The target was a HAD family hydrolase from Gammaproteobacteria.

Target sequence: MSYLDDEIIEYFKKNNTEITTLTKIKHDLMVEKMSQSIPFSVTNIAWSLLKNSIYLGIATSKTSMDALVEKIKLTTESDVIIIGDTTDDAYSIGIKHLSPALGIFSTIPQHTYITQESLDWIAGISFEGYIYFSKL

Starting nanobody, numbered sequentially along the chain: QLQLVESGGGLVQPGGSLRLSCEASGFTLSDFNTGWYRQAPGKQRELVAFISSRGSTRYADSVKGRFTISRDNAKNTVYLQMNSLRPEDTAIYYCAARRFENGEPKDYWGKGTPVTVSS

Structure prediction before any mutation:
């Protein structure tokens, strides 16, 4: 477990947000499914190749982060999976905790992906802070 | 009361170097994650270099190998050493300190320091 994963767990404890780490099997299956279904360029999703992708703004803007939360909540009422390219673990979180969870993940300098096991949609917060959402 | 002040920007030729400084007053920088952001004309602000409160660093692919972020806790200052500068590095550079508390990010921004890379 990386020091970033330790920081995530510490922040969730301090903010009273319940979060679950995915098992290695579920995490590996999710990564395999993403790699087979979604175009990547080097280290990030190639958002320009996803015809349904939309740009939601920059993660340092509260308005843009709120727009991302709203878009996900309009798309699902079930738990979501958060996967980062620098954090070692993937996380599952209930939709009611989405806003504080994405607040935490937006402060981590990585490409962060948010989706579900079905992979019917995917959202991302890039290292640079760009926010995207796409139905798949 | 609580502020970040950037300095060290200017005009430089391609291939040149600049060192930006970001001094905090009113709070301790090492309690925060600190980043250098840049915004070029007509573009959105982007993170280019990051240093955690624990001292771990990360860089955008576009600057990796050329830029180095560092912190001097005694001076309450974060630096960005920019080497091998290119015209596409032209931007206003902002320092920001951020930490997460009670479900909300708390951040402080500097006013920015302009960097122009031009022959």
């Amino acid at each position: 477990m990386s020091y970033l994963d330790d920081e995530i767990i510490e922040y969730f404890k301090k903010n009273n947000t319940e979060i679950t780490t995915l098992t290695k099997i579920k995490h590996d299956l999710m990564v395999e499914k993403m790699s087979q279904s979604i175009p990547f360029s080097v280290t990030n999703i190639a958002w320009s190749l996803l015809k349904n992708s939309i740009y939601l703004g920059i993660a340092t803007s509260k308005t843009s982060m709120d727009a991302l939360v709203e878009k996900i909540k309009l798309t699902t009422e079930s738990d979501v999976i958060i996967i980062g390219d620098t954090t070692d673990d993937a996380y599952s979180i209930g939709i009611k905790h989405l806003s504080p969870a994405l607040g935490i993940f937006s402060t981590i300098p990585q490409h962060t992906y948010i989706t579900q096991e079905s992979l019917d949609w995917i959202a991302g917060i890039s290292f640079e802070g760009y926010i995207y959402f796409s139905k798949l | 009361q609580l502020q970040l002040v950037e300095s060290g920007g200017g005009l430089v030729q391609p291939g040149g170097s600049l060192r930006l400084s970001c001094e905090a007053s009113g709070f301790t920088l090492s309690d925060f994650n600190t980043g250098w952001y840049r915004q070029a004309p007509g573009k959105q602000r982007e993170l280019v270099a990051f240093i955690s409160s624990r001292g771990s660093t990360r860089y955008a692919d576009s600057v990796k190998g050329r830029f180095t972020i560092s912190r001097d806790n005694a001076k309450n200052t974060v630096y960005l050493q920019m080497n091998s500068l290119r015209p596409e590095d032209t931007a206003i550079y902002y320092c920001a300190a951020r930490r997460f508390e009670n479900g909300e990010p708390k951040d402080y921004w500097g006013k920015g320091t302009p960097v122009t890379v031009s022959s």

All structures and effects described here came from computation, and none was measured in an experiment.

The first mutant changed the binder's phenylalanine 50 to lysine, and predicted binding was much weaker. In CDR2, Phe50 had rested against the target's Pro109, whereas with lysine the complex could not be modelled reliably. A flexible, charged chain was probably a poor substitute for an aromatic face against the proline ring. The starting design remained the template.

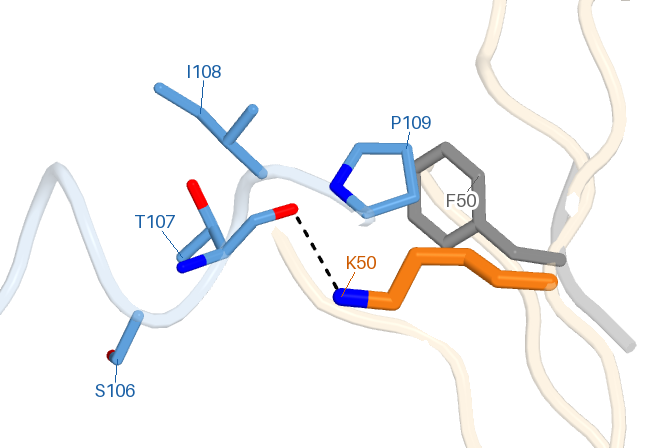
Phenylalanine 50 (gray) to lysine (orange), with target residues Ser106, Thr107, Ile108 and Pro109 in blue. These views use one predicted model apiece and draw its polar contacts as dashes; a bond that most other predictions lack is treated as absent in the text.

Mutating arginine 98 to serine in CDR3 was predicted to weaken binding. Arg98 had lain against the target's Thr107, and the serine mutant had no dependable placement on the target, suggesting that this template benefited from the longer side chain.

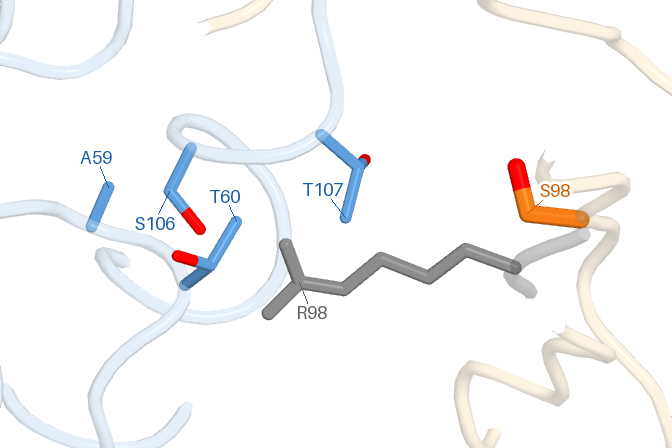
Arginine 98 to serine, with target residues Ala59, Thr60, Ser106 and Thr107.

Changing aspartate 107 to threonine, also in CDR3, was predicted to strengthen binding greatly. Neither residue touched the target consistently, but contacts changed elsewhere. The binder's Arg98 now met target Thr60 and hydrogen-bonded to the backbone of Ser106, and its Pro105 settled against target Gly103, although its Gln44 lost a hydrogen bond to target Tyr55. Removing the negative charge may have freed Arg98 or reshaped the loop. This mutant became the template.

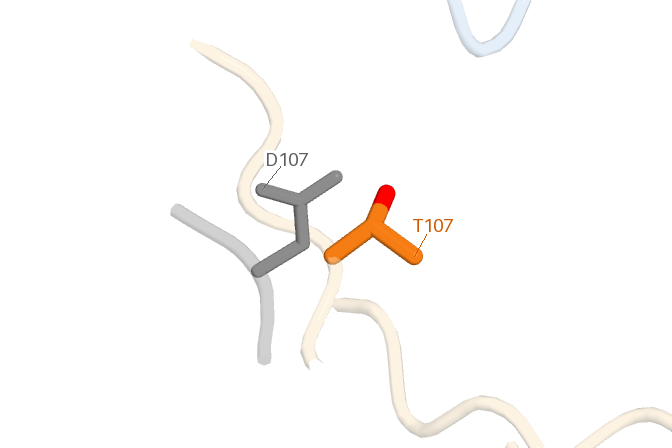
Aspartate 107 to threonine, with no target residue near enough to be shown.

With the CDR2 mutation of arginine 54 to tryptophan, predicted binding was about the same. Tryptophan kept the contact with the target's Tyr3 and reached Leu4 in the same helix, but the extra hydrophobic contact brought no evident benefit, and arginine stayed.

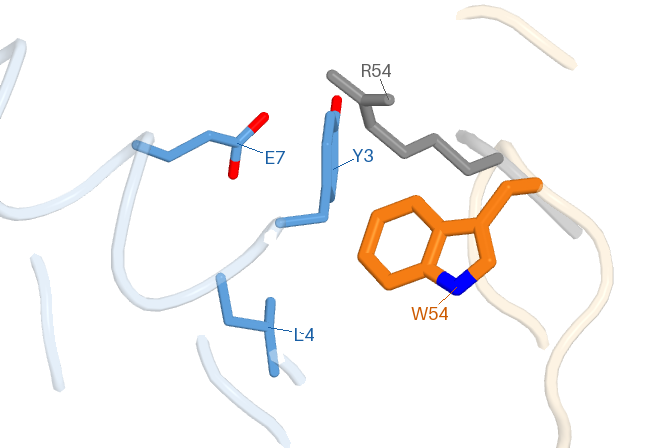
Arginine 54 to tryptophan, beside target residues Tyr3, Leu4 and Glu7.

Arginine 98 to leucine was expected to hurt considerably. Arginine had touched the target's Thr60 and hydrogen-bonded to both the backbone and side chain of Ser106. Leucine, whose side chain cannot form such bonds, lay against target Thr107 instead. The binder's Phe100 and Pro105 also left target Gly103, suggesting that CDR3 sat differently.

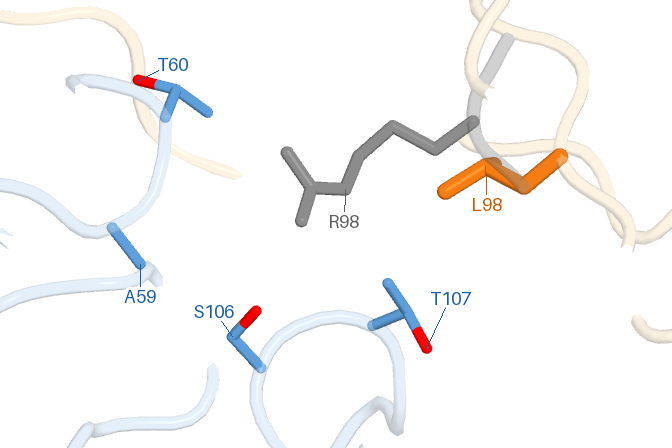
Arginine 98 to leucine, with target residues Ala59, Thr60, Ser106 and Thr107.

Changing arginine 98 to tryptophan made predicted binding much weaker. Tryptophan formed a hydrogen bond to the backbone of the target's Thr107, but gave up Thr60 and Ser106, and the contacts with target Gly103 disappeared again. As with leucine, new contacts from binder Gln44 to target Tyr55 and Ile58 did not compensate. Hydrophobic bulk seemed ill suited to this polar spot.

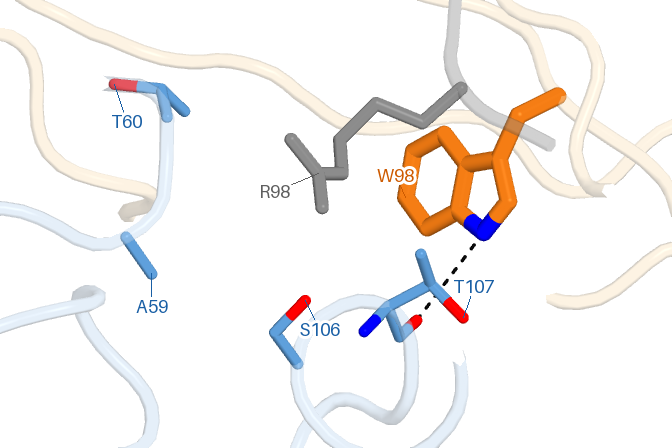
Arginine 98 to tryptophan, with target residues Ala59, Thr60, Ser106 and Thr107.

In CDR1, asparagine 33 to serine was predicted to impair binding severely. Asn33 had only grazed the target's Thr107, yet the mutant yielded no reliable model of the complex. So slight a contact did not explain the loss.

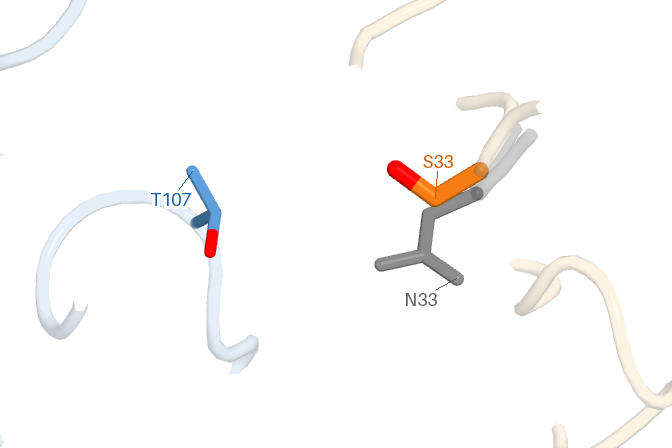
Asparagine 33 to serine, near target residue Thr107.

Mutating arginine 58 to valine in CDR2 was predicted to weaken binding sharply. Arg58 had formed a salt bridge with the target's Asp85, hydrogen-bonded to Thr86 and the backbone of Pro109, and leaned on Phe127. Short, nonpolar valine offered neither the charge nor the reach to link these loops, which probably explained why no convincing bound arrangement emerged.

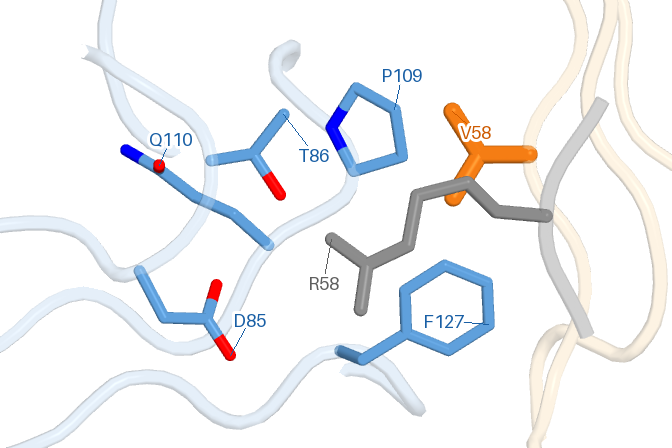
Arginine 58 to valine, with target residues Asp85, Thr86, Pro109, Gln110 and Phe127.

For proline 105 to leucine in CDR3, predicted binding was far weaker. Proline had sat against the target's Gly103, whereas leucine met Thr107. The binder's Arg98 lost target Thr60 and the Ser106 backbone, and its Phe100 left target Gly103, despite gains at binder Gln44 and Ser52. The compact, rigid proline may have held the loop in a shape that fitted this helix.

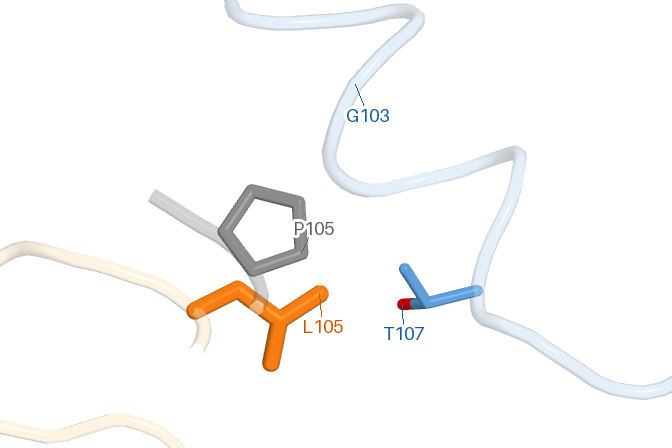
Proline 105 to leucine, with the old binder overlaid on the new pose beside target residues Gly103 and Thr107.

Asparagine 102 to aspartate, in the same loop, was expected to help. Neither side chain made a lasting contact with the target, and the only change was that binder Glu46 no longer touched target Glu128. The contacts therefore left the gain unexplained. The mutation joined Thr107 in the template.

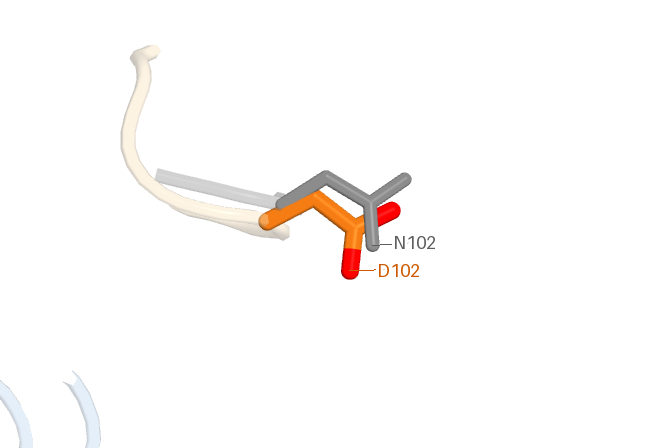
Asparagine 102 to aspartate, with no target residue near enough to be shown.

Changing tyrosine 59 to methionine in CDR2 left predicted binding essentially unchanged. Both residues merely brushed the target's Phe127, consistent with a peripheral role, and the template kept tyrosine.

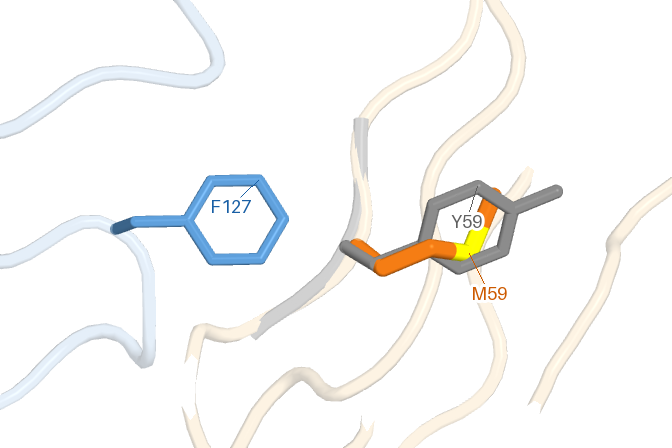
Tyrosine 59 to methionine, near target residue Phe127.

Mutating the binder's glycine 103 to histidine in CDR3 was predicted to impair binding. Glycine had scarcely reached the target's Asn15, while histidine made a backbone hydrogen bond to Tyr11 and touched Lys14. However, binder Arg98 lost a hydrogen bond to target Ser106, binder Phe100 left target Gly103, and binder Gln44 shifted its packing from target Tyr55 to Ile58. Accommodating a side chain here apparently cost more than the new contacts returned.

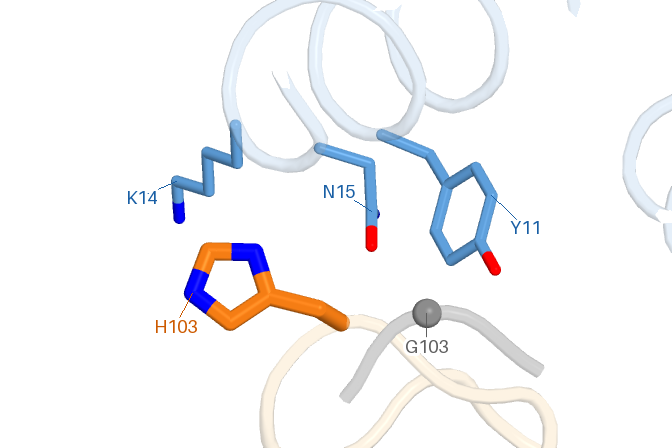
Glycine 103 to histidine, with the old binder overlaid on the new pose beside target residues Tyr11, Lys14 and Asn15.

In CDR2, serine 56 to tyrosine was predicted to improve binding. Serine had hydrogen-bonded to the target's Tyr3, whereas tyrosine lay against both Tyr3 and Pro109. Its ring probably covered nonpolar surface that serine was too small to span. This mutant became the template.

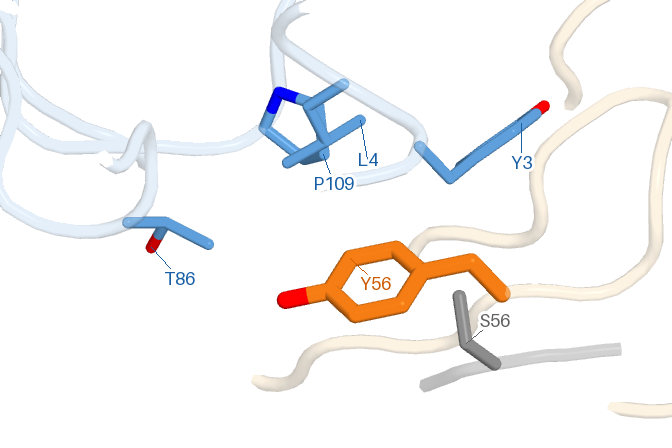
Serine 56 to tyrosine, with target residues Tyr3, Leu4, Thr86 and Pro109.

Next door, glycine 55 to aspartate was expected to make little difference. Neither residue engaged the target steadily, and a contact gained between binder Phe100 and target Tyr11 brought no clear advantage. Glycine was retained.

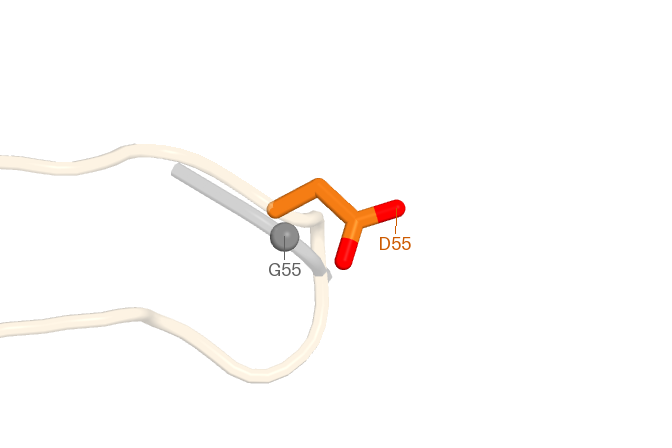
Glycine 55 to aspartate, with no target residue near enough to be shown.

Arginine 98 to serine was tried on the updated template, and this time predicted binding hardly changed. Serine gave up hydrogen bonds to the target's Ala59 backbone and Ser106, along with the contact with Thr60. Other binder contacts with target Thr60 and Gly103 also lapsed. Meanwhile, binder Gln44, Arg58 and Phe100 gained contacts with target Ile58, Gln110 and Tyr11, respectively. These gains, or the mutations adopted since the earlier serine mutant, may have reduced the reliance on arginine, which nevertheless stayed in the template.

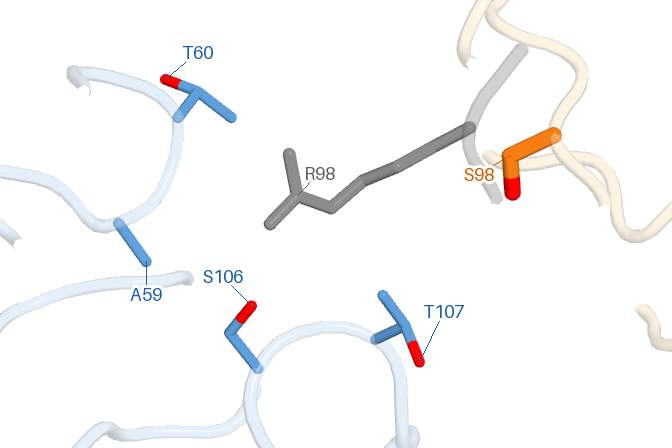
Arginine 98 to serine, with target residues Ala59, Thr60, Ser106 and Thr107.

Asparagine 33 to aspartate was expected neither to help nor to hurt, and was not carried forward. Aspartate grazed the target's Thr107 as asparagine had, though binder Phe100 lost touch with target Asn15. Given how serine had fared on an earlier template, shape may have mattered more than charge here.

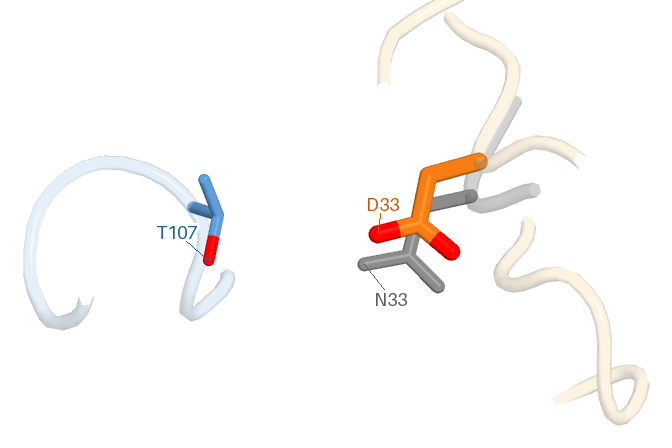
Asparagine 33 to aspartate, near target residue Thr107.

After the change of tyrosine 56 to phenylalanine, predicted binding was similar. The ring still met the target's Tyr3 and Pro109, while binder Phe100 lost its contact with target Asn15. This suggested that the advantage over serine came from the ring, with little owed to the hydroxyl. Tyrosine stayed.

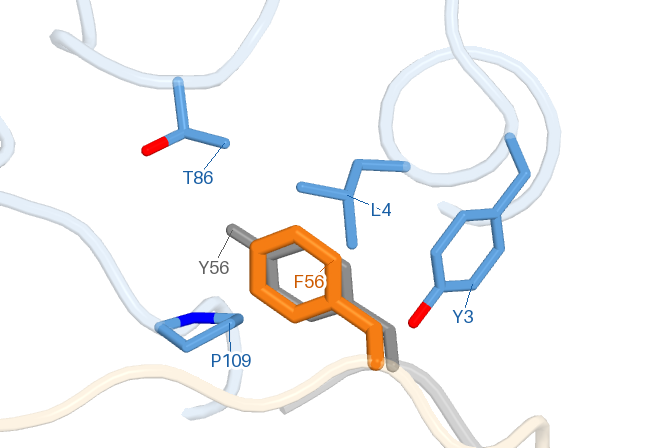
Tyrosine 56 to phenylalanine, with target residues Tyr3, Leu4, Thr86 and Pro109.

The best design combined aspartate 107 to threonine, asparagine 102 to aspartate and serine 56 to tyrosine. Its complex was modelled with confidence, and its predicted binding was much stronger than that of the starting nanobody.

Final sequence: QLQLVESGGGLVQPGGSLRLSCEASGFTLSDFNTGWYRQAPGKQRELVAFISSRGYTRYADSVKGRFTISRDNAKNTVYLQMNSLRPEDTAIYYCAARRFEDGEPKTYWGKGTPVTVSS

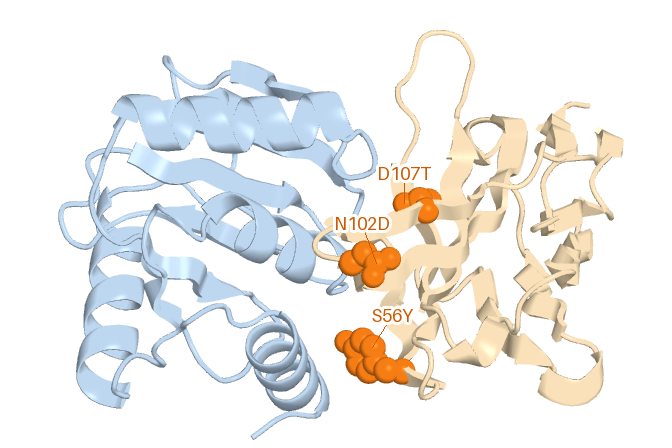
The final complex, with the target in pale blue, the binder in pale orange and side chains differing from the start as orange spheres.

Against this target, the predictions favored a CDR2 with arginine at 58, reaching target Asp85, Thr86 and Pro109, and aromatic rings at 50 and 56, covering target Pro109, Phe127 and Tyr3. In CDR3 they favored aspartate at 102, glycine at 103, proline at 105 and threonine at 107, although positions 102 and 107 appeared to act indirectly. Arginine suited binder position 98, with serine tolerated only on the final template, and asparagine or aspartate suited position 33. The binder's Phe100 and framework residues Tyr37, Gln44, Glu46, Leu47, Ala60, Asp61 and Trp109 also formed part of the modelled interface, but were never varied. The binder residues to avoid, according to the predictions, were lysine at 50, valine at 58, serine at 33, hydrophobic bulk at 98 or 105, and histidine at 103.